Reshaping a nanobody against a DUF4279 protein

The starting design was a 113-residue nanobody lying across the strands of its target, a DUF4279 domain-containing protein from the Rhizobium/Agrobacterium group. Every structure and binding effect here was computed, and none was measured.

Target sequence: MSAVSRFEITLRISGDHLDPREITTLLGVEPHLAYRKGGVWKTPKGTSVVGRTGLWNVGAKEVDSGNFEEAIARFLSGIPAAPDVFLALASRFKVELFCGLFLDEYNSGLEISPAVMTLMVERGISLDLDIYSSCDSGEDCED

Starting nanobody: DVQLQASGGGSVQAGGSLRLSCVASQNILFFKSMGWYRQVPGSQRERVALIFGQSEYYAGSVEGRFTISRDNAKNSIYLQMNNLKPEDSAVYYCRAKDKVPYWGQGTQVTVSS

Predicted starting complex, target first:
């Protein structure tokens, strides 16, 4: 078993011509964050900030279930869209799972099985991992 | 080009509170993670608090005392620091990451006993 006991999984779809309502309709789930390219914001200092691209995110409702690849499978099964709907989106937009992995120990590993790789490949989904060490308390960390 | 402007540091007595702010020049909703790190001279920079996805993560030494939050309308993240201790004295840096990390210039926090 992996020592990665805490993780976050988010499906992120991004691109310049993204219409959040289209994505919601096609995937059959509500995003927790979505917007089109080109929104102009002002910071408290009055600087204009322009959205660089469109975005549609939905995160897993479940946290820290103990097995990362089972969590990916559960997350994808909760999205009613068929794999070819995902593939069509992936031809137009960047489609990725971005995942935070929070290590319990200074050294950990995990396995991603062919079954989970198939789920991702058949949907055109990229895996993007951010890995955070357990060294925040100054224990035996070499980093 | 992404720029992060951190502010809100200062001197405070032990048990006091401070609120740090970080304003981004890029829409904060595009970042995959945003957070606060701190560094004491002679030590490595350590993670204090992080927003990733829909969750917040804290170092054990600050959990229950510090709260990270996000205000999308102000394009900012905050660190509310309560019940400050002398060991919380450090330069605090905000960090934002999409593909590569971007760092603010830092703001000094000094806690007197």
């Amino acid at each position: 078993m992996s020592a990665v006991s805490r993780f976050e999984i988010t499906l992120r779809i991004s691109g310049d011509h993204l219409d959040p309502r289209e994505i919601t309709t096609l995937l059959g789930v509500e995003p927790h964050l979505a917007y089109r390219k080109g929104g102009v914001w002002k910071t408290p200092k009055g600087t204009s900030v322009v959205g660089r691209t469109g975005l549609w995110n939905v995160g897993a409702k479940e946290v820290d279930s103990g097995n990362f690849e089972e969590a990916i499978a559960r997350f994808l099964s909760g999205i009613p869209a068929a794999p070819d709907v995902f593939l069509a989106l992936a031809s137009r937009f960047k489609v990725e799972l971005f995942c935070g992995l929070f290590l319990d120990e200074y050294n950990s590993g995990l396995e991603i099985s062919p079954a989970v790789m198939t789920l991702m490949v058949e949907r055109g989904i990229s895996l993007d991992l951010d890995i955070y060490s357990s060294c925040d308390s100054g224990e035996d960390c070499e980093d | 080009d992404v720029q992060l402007q951190a502010s809100g540091g200062g001197s405070v007595q032990a048990g006091g509170s401070l609120r740090l702010s970080c304003v981004a020049s890029q829409n904060i909703l595009f970042f995959k993670s945003m957070g606060w790190y701190r560094q004491v001279p002679g030590s490595q920079r350590e993670r204090v608090a992080l927003i990733f996805g829909q969750s917040e993560y804290y170092a054990g030494s600050v959990e229950g005392r510090f709260t990270i939050s996000r205000d999308n309308a102000k394009n900012s993240i905050y660190l509310q620091m309560n019940n400050l201790k002398p060991e919380d004295s450090a330069v605090y840096y905000c960090r934002a990451k999409d593909k590569v990390p971007y760092w603010g210039q830092g703001t000094q926090v000094t806690v007197s006993s």

Residues are numbered sequentially along each chain, without an antibody scheme. In CDR2, the binder's L50, F52 and Y57 covered a patch containing target F98, F102 and Y132. CDR1 reached toward target Y35, W41 and R52, while the binder's K32, K97 and D98 met opposite charges. Each trial modified the best design so far, the current lead.

Trial 1 made the CDR2 substitution Y57R, which was predicted to be harmless but no improvement. The tyrosine had rested against target R6 and F102 and hydrogen-bonded to E8. Arginine kept the F102 contact and bonded to the backbone of target S5, perhaps offsetting the losses. The starting design remained the current lead.

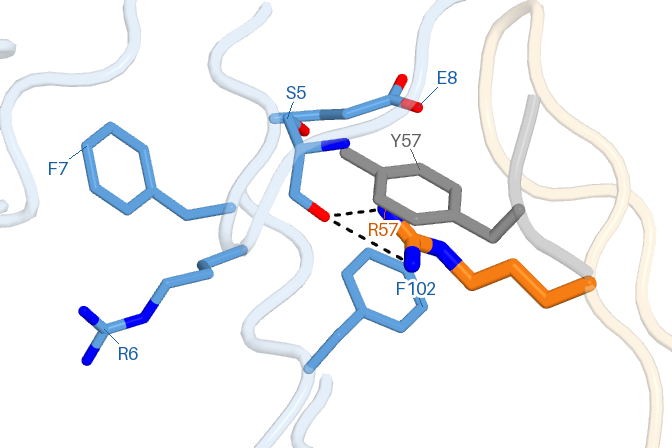
Y57R is shown with the old side chain gray, the new one orange, and target S5, R6, E8 and F102 blue. Dashes in these pictures mark polar contacts in a single prediction; the text follows the consensus of the predictions, so the two can differ.

Trial 2 combined L29G in CDR1 with Q54L in CDR2 and was favored by the calculation. Glycine largely withdrew from target L33 and Y35, while L54 kept target H32 and added G59. The binder's S25 and N27 gained backbone hydrogen bonds to the target strand at V50. A more flexible loop may have allowed that pairing, though neither substitution was tested alone here. Both were carried forward.

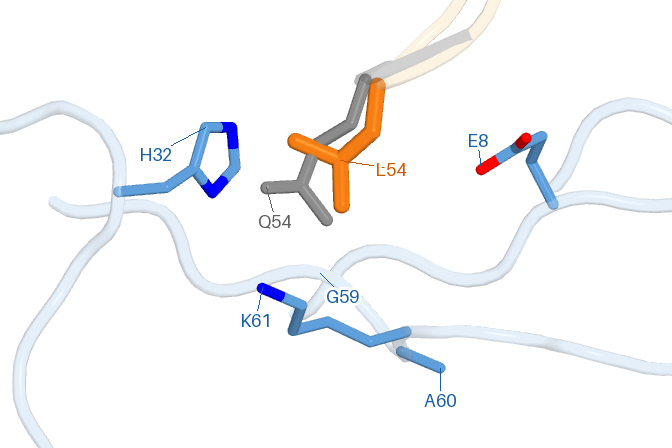
Q54L is shown beside target H32, G59 and K61.

Trial 3, K32Q with L54M, was predicted to impair binding severely. In CDR1, glutamine still touched target F98 but could not replace lysine's salt bridges to target E96 and D128. Methionine stayed against target H32, exchanging G59 for A60 and K61, and the binder's N27 lost its bond to target V50. The missing charge seemed the likelier cause, and both substitutions were dropped.

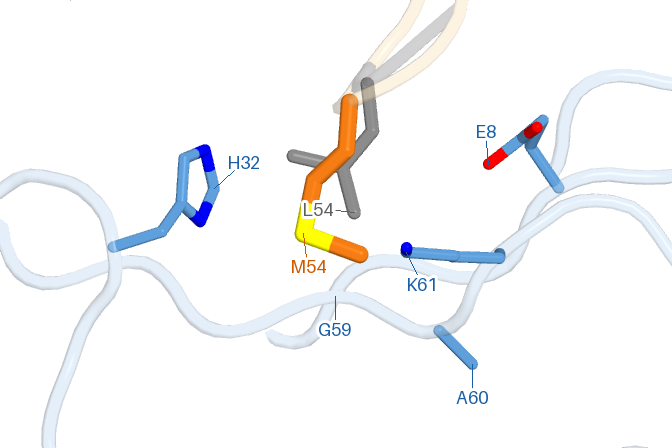
L54M is shown near target H32, A60 and K61.

Trial 4 paired G29L with Y57N and was inferior by the score. Leucine returned to target L33 and Y35, and the bond between binder S25 and target V50 disappeared. The short asparagine reached target F102 but no longer R6 or E8. Either change could have been responsible.

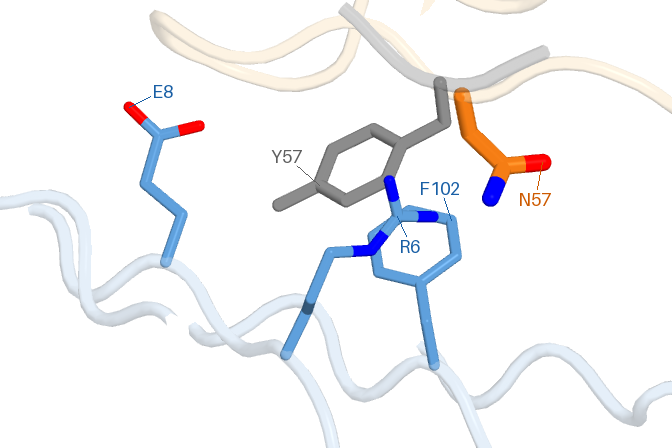
Y57N is shown with target R6, E8 and F102.

Trial 5 repeated Y57R on the current lead, and this time it was disfavored. Arginine kept only target F102, giving up R6 and the hydrogen bond to E8. The earlier bond to target S5 did not appear, which may explain why the same substitution fared differently in this background.

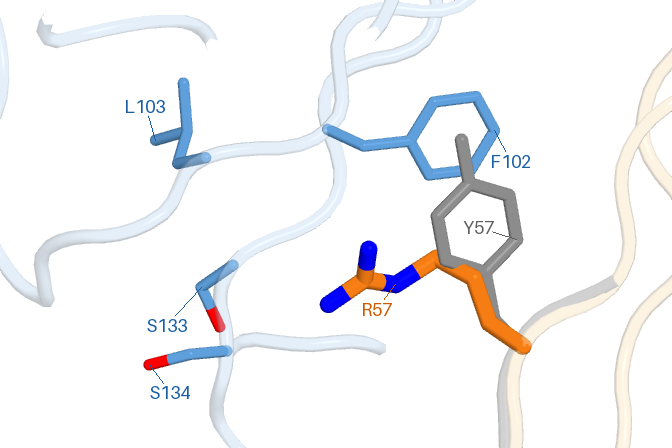
Y57R is shown near target F102, L103 and S133, with the old binder laid onto the new pose.

Trial 6, Q26V in CDR1, was predicted to improve binding. Valine stayed against target R52 despite losing glutamine's hydrogen bond to that residue's backbone. In the binder's framework, Y37 gained contact with target G138, and R47 formed a backbone hydrogen bond with target D136. The local contacts did not explain the gain, though a shift in seating might. V26 joined the current lead.

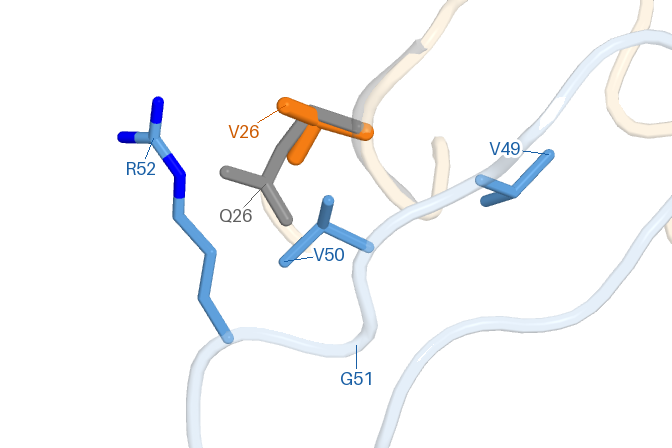
Q26V is shown alongside target V49, V50, G51 and R52.

Trial 7 introduced Y57D and, in CDR3, R95Y, leaving the design less likely to bind, by the model. Aspartate kept target F102 and gained a salt bridge to R6, while position 95 only grazed target Y132 before and after. Salt bridges from binder R47 to target D136 and from binder D98 to target R12 were lost, possibly outweighing the new one.

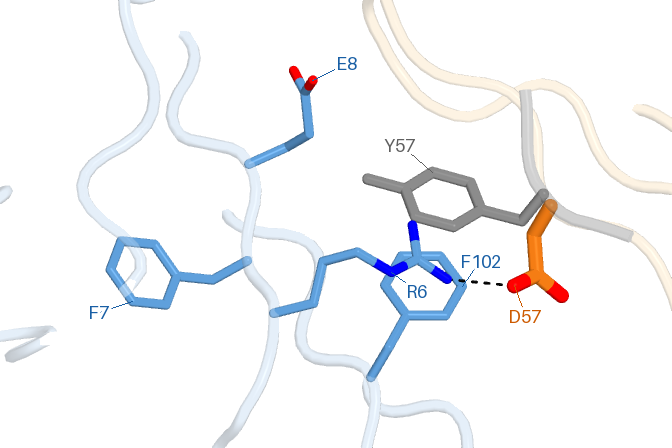
Y57D is shown among target R6, E8 and F102.

In trial 8, the CDR3 substitution K97R was predicted to be harmful. Lysine had formed a salt bridge with target D130. Arginine still touched D130 but paired its charge with D128, already a partner of the binder's K32, and binder Y37 left target G138. Side-chain shape therefore seemed to matter here as well as charge.

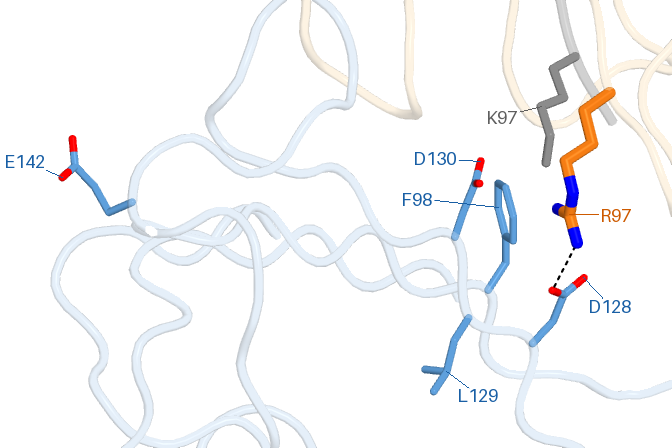
K97R is shown with target F98, D128 and D130.

Trial 9 brought F52L together with R95W, and the calculation disfavored the pair. Leucine kept the aromatic neighbors of F52 but lost target E8, C99 and D130. Tryptophan settled against target Y132, while the binder's R47 lost both that residue and its salt bridge to target D136. Poorer filling at 52 and displacement of R47 were both plausible causes.

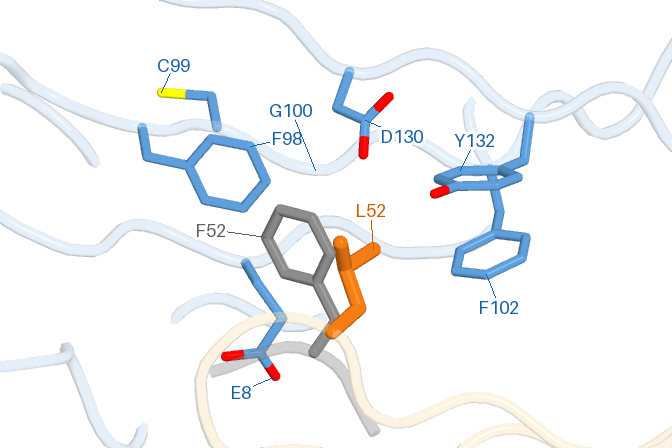
F52L is shown against target E8, F98, F102, D130 and Y132.

Trial 10, F30Q with F52L, was far inferior by the score. In CDR1, glutamine lost the ring's contact with target R52 and the backbone hydrogen bond to target R12. Leucine again fell short of target E8 and C99, and binder D98 parted from R12. Both rings were removed at once, so the cost could not be divided between them.

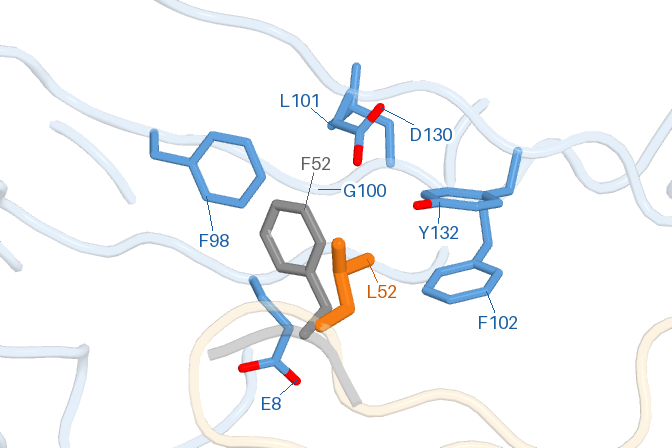
F52L is shown with target F98, G100, F102 and Y132.

Trial 11 combined G29L with L54E and left predicted binding about the same. Leucine regained target L33 and Y35. Glutamate found no stable partner, whereas L54 had touched target H32, G59 and K61. Those contacts may have been worth little, or the two substitutions may have offset each other. Neither was kept.

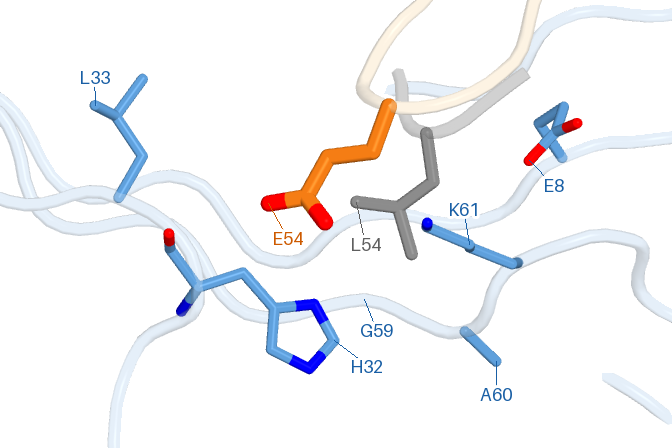
L54E is shown near target E8, H32, G59 and K61.

Trial 12, F30Y, was neutral by the calculation. Tyrosine preserved the backbone hydrogen bonds to target R12 and Y35 and still lay against R52, as aromatic rings often do with arginine. It added a hydrogen bond to R52 without evident benefit, and the current lead kept phenylalanine.

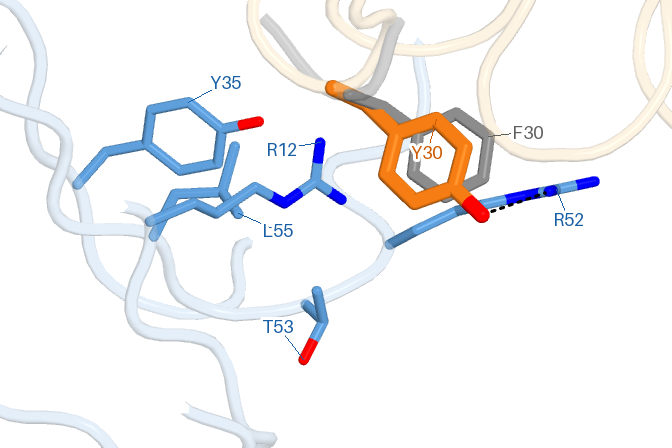
F30Y is shown among target R12, Y35 and R52.

In trial 13, Y57L was predicted to impair binding. Both side chains touched target F102, but the salt bridge from binder D98 to target R12 was lost elsewhere. A ring may suit F102 better than a branched chain does, although the local contacts showed no difference.

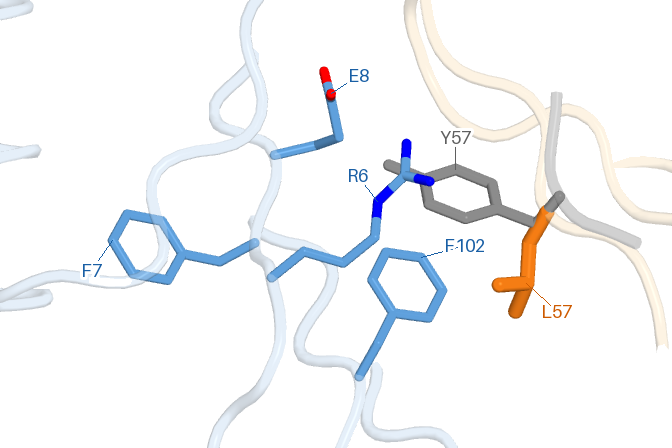
Y57L is shown beside target R6, E8 and F102.

Trial 14 joined G29Y to F52K and was strongly disfavored by the calculation. Tyrosine leaned on target L33 and Y35, while binder N27 lost its hold against Y35. Lysine gained a salt bridge to target D130 but lost E8 and C99. Placing a charge among aromatic residues was probably costly, though crowding at 29 could have contributed.

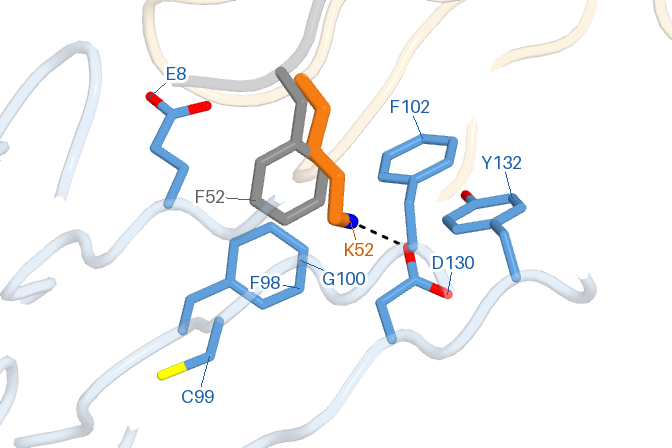
F52K is shown among target F98, F102, D130 and Y132.

Trial 15, F30V alone, made the design much less likely to bind, by the model. Valine kept the backbone hydrogen bond to target R12 but lost the one to Y35, along with the R52 contact. Since tyrosine had been tolerated, this position appeared to need a ring, with hydrophobicity alone being insufficient.

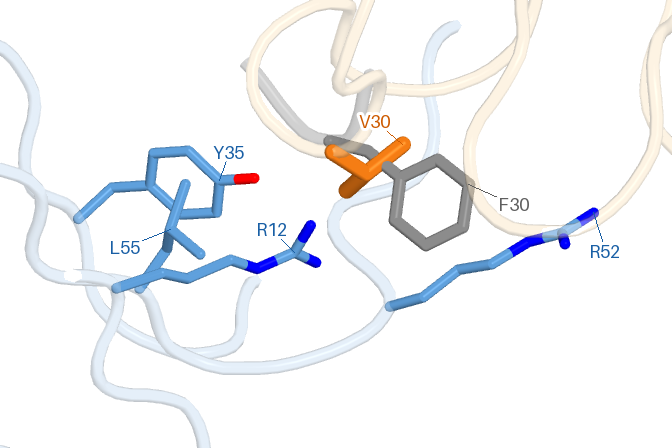
F30V is shown with target R12, Y35 and R52.

Trial 16 placed D98Y in CDR3 and was predicted to be harmful. Aspartate's salt bridge to target R12 gave way to glancing contacts with R12, K94, E96 and F98. The larger, neutral side chain apparently found nothing to replace the charge pair.

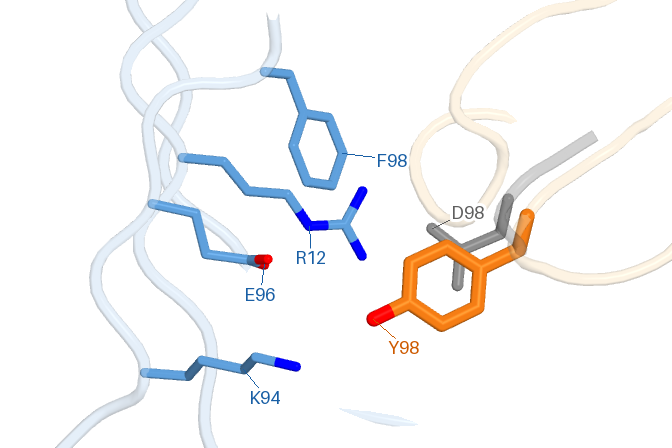
D98Y is shown near target R12, K94, E96 and F98.

Trial 17, L54Q, restored the original residue and was superior by the score. Glutamine kept target H32 and the backbone hydrogen bond to E8, while releasing G59 and K61. The contacts did not explain the improvement, but it suggested that leucine had not driven the gain in trial 2. Q54 was carried forward.

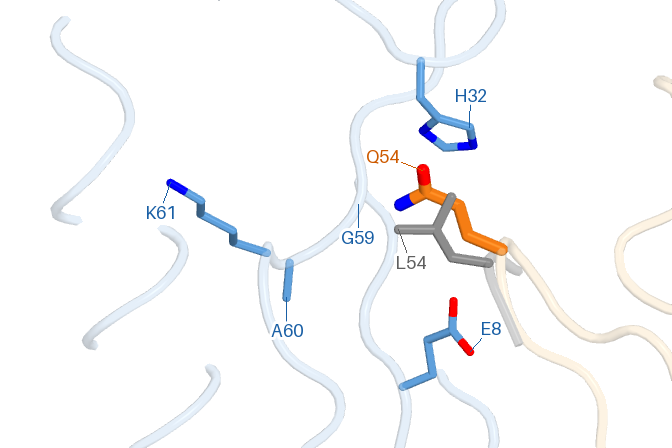
L54Q is shown beside target E8, H32, G59 and K61.

Trial 18, D98E, made no clear difference to predicted binding and was not kept. Glutamate preserved the salt bridge to target R12, which probably accounted for its being tolerated. It also approached the like charge of target E96, and binder K32 neared target K94, without an evident net penalty.

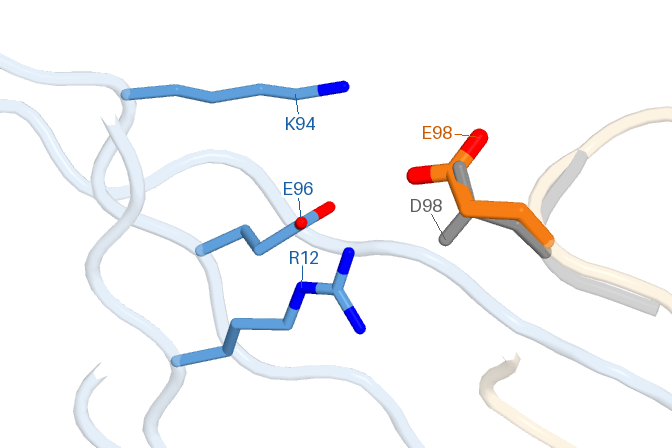
D98E is shown with target R12, K94 and E96.

The best design overall came from trial 17 and differed from the start only by Q26V and L29G. It was far superior to the start by the score, with moderate confidence in its modelled interface.

Final nanobody: DVQLQASGGGSVQAGGSLRLSCVASVNIGFFKSMGWYRQVPGSQRERVALIFGQSEYYAGSVEGRFTISRDNAKNSIYLQMNNLKPEDSAVYYCRAKDKVPYWGQGTQVTVSS

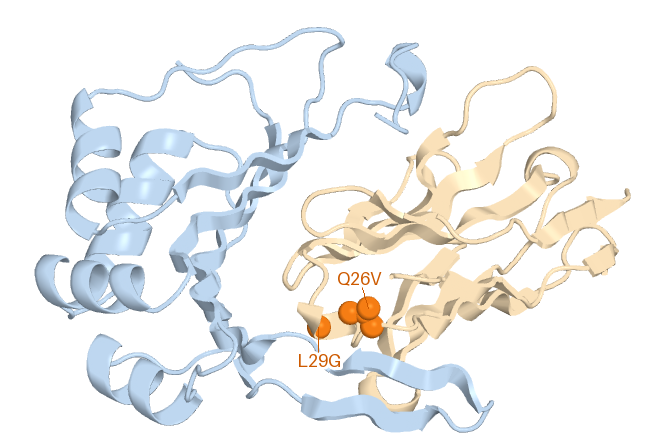
The final complex is shown with the target pale blue, the binder pale orange, and the changes Q26V and L29G marked by orange spheres.

Against this target, the predictions favored aromatic contacts flanked by matched charges. The binder's F52 spanned the strand surface around target F98, G100 and Y132, and every design that replaced it fared worse, although each carried another substitution too. Position 30 called for phenylalanine or tyrosine against target R52, and nothing tried at 57 surpassed tyrosine beside target F102. The preferred charges were lysine at 32 for target E96 and D128, lysine at 97 for target D130, and either acidic residue at 98 for target R12.

In CDR1, the model favored valine at 26 in a loop that carried glycine at 29 and paired its backbone with target V50, though glycine's own contribution remained uncertain. At 54, it preferred glutamine to leucine. The predictions argued against stripping out the aromatic rings, neutralizing the paired charges, or trading an established ring contact for a new salt bridge.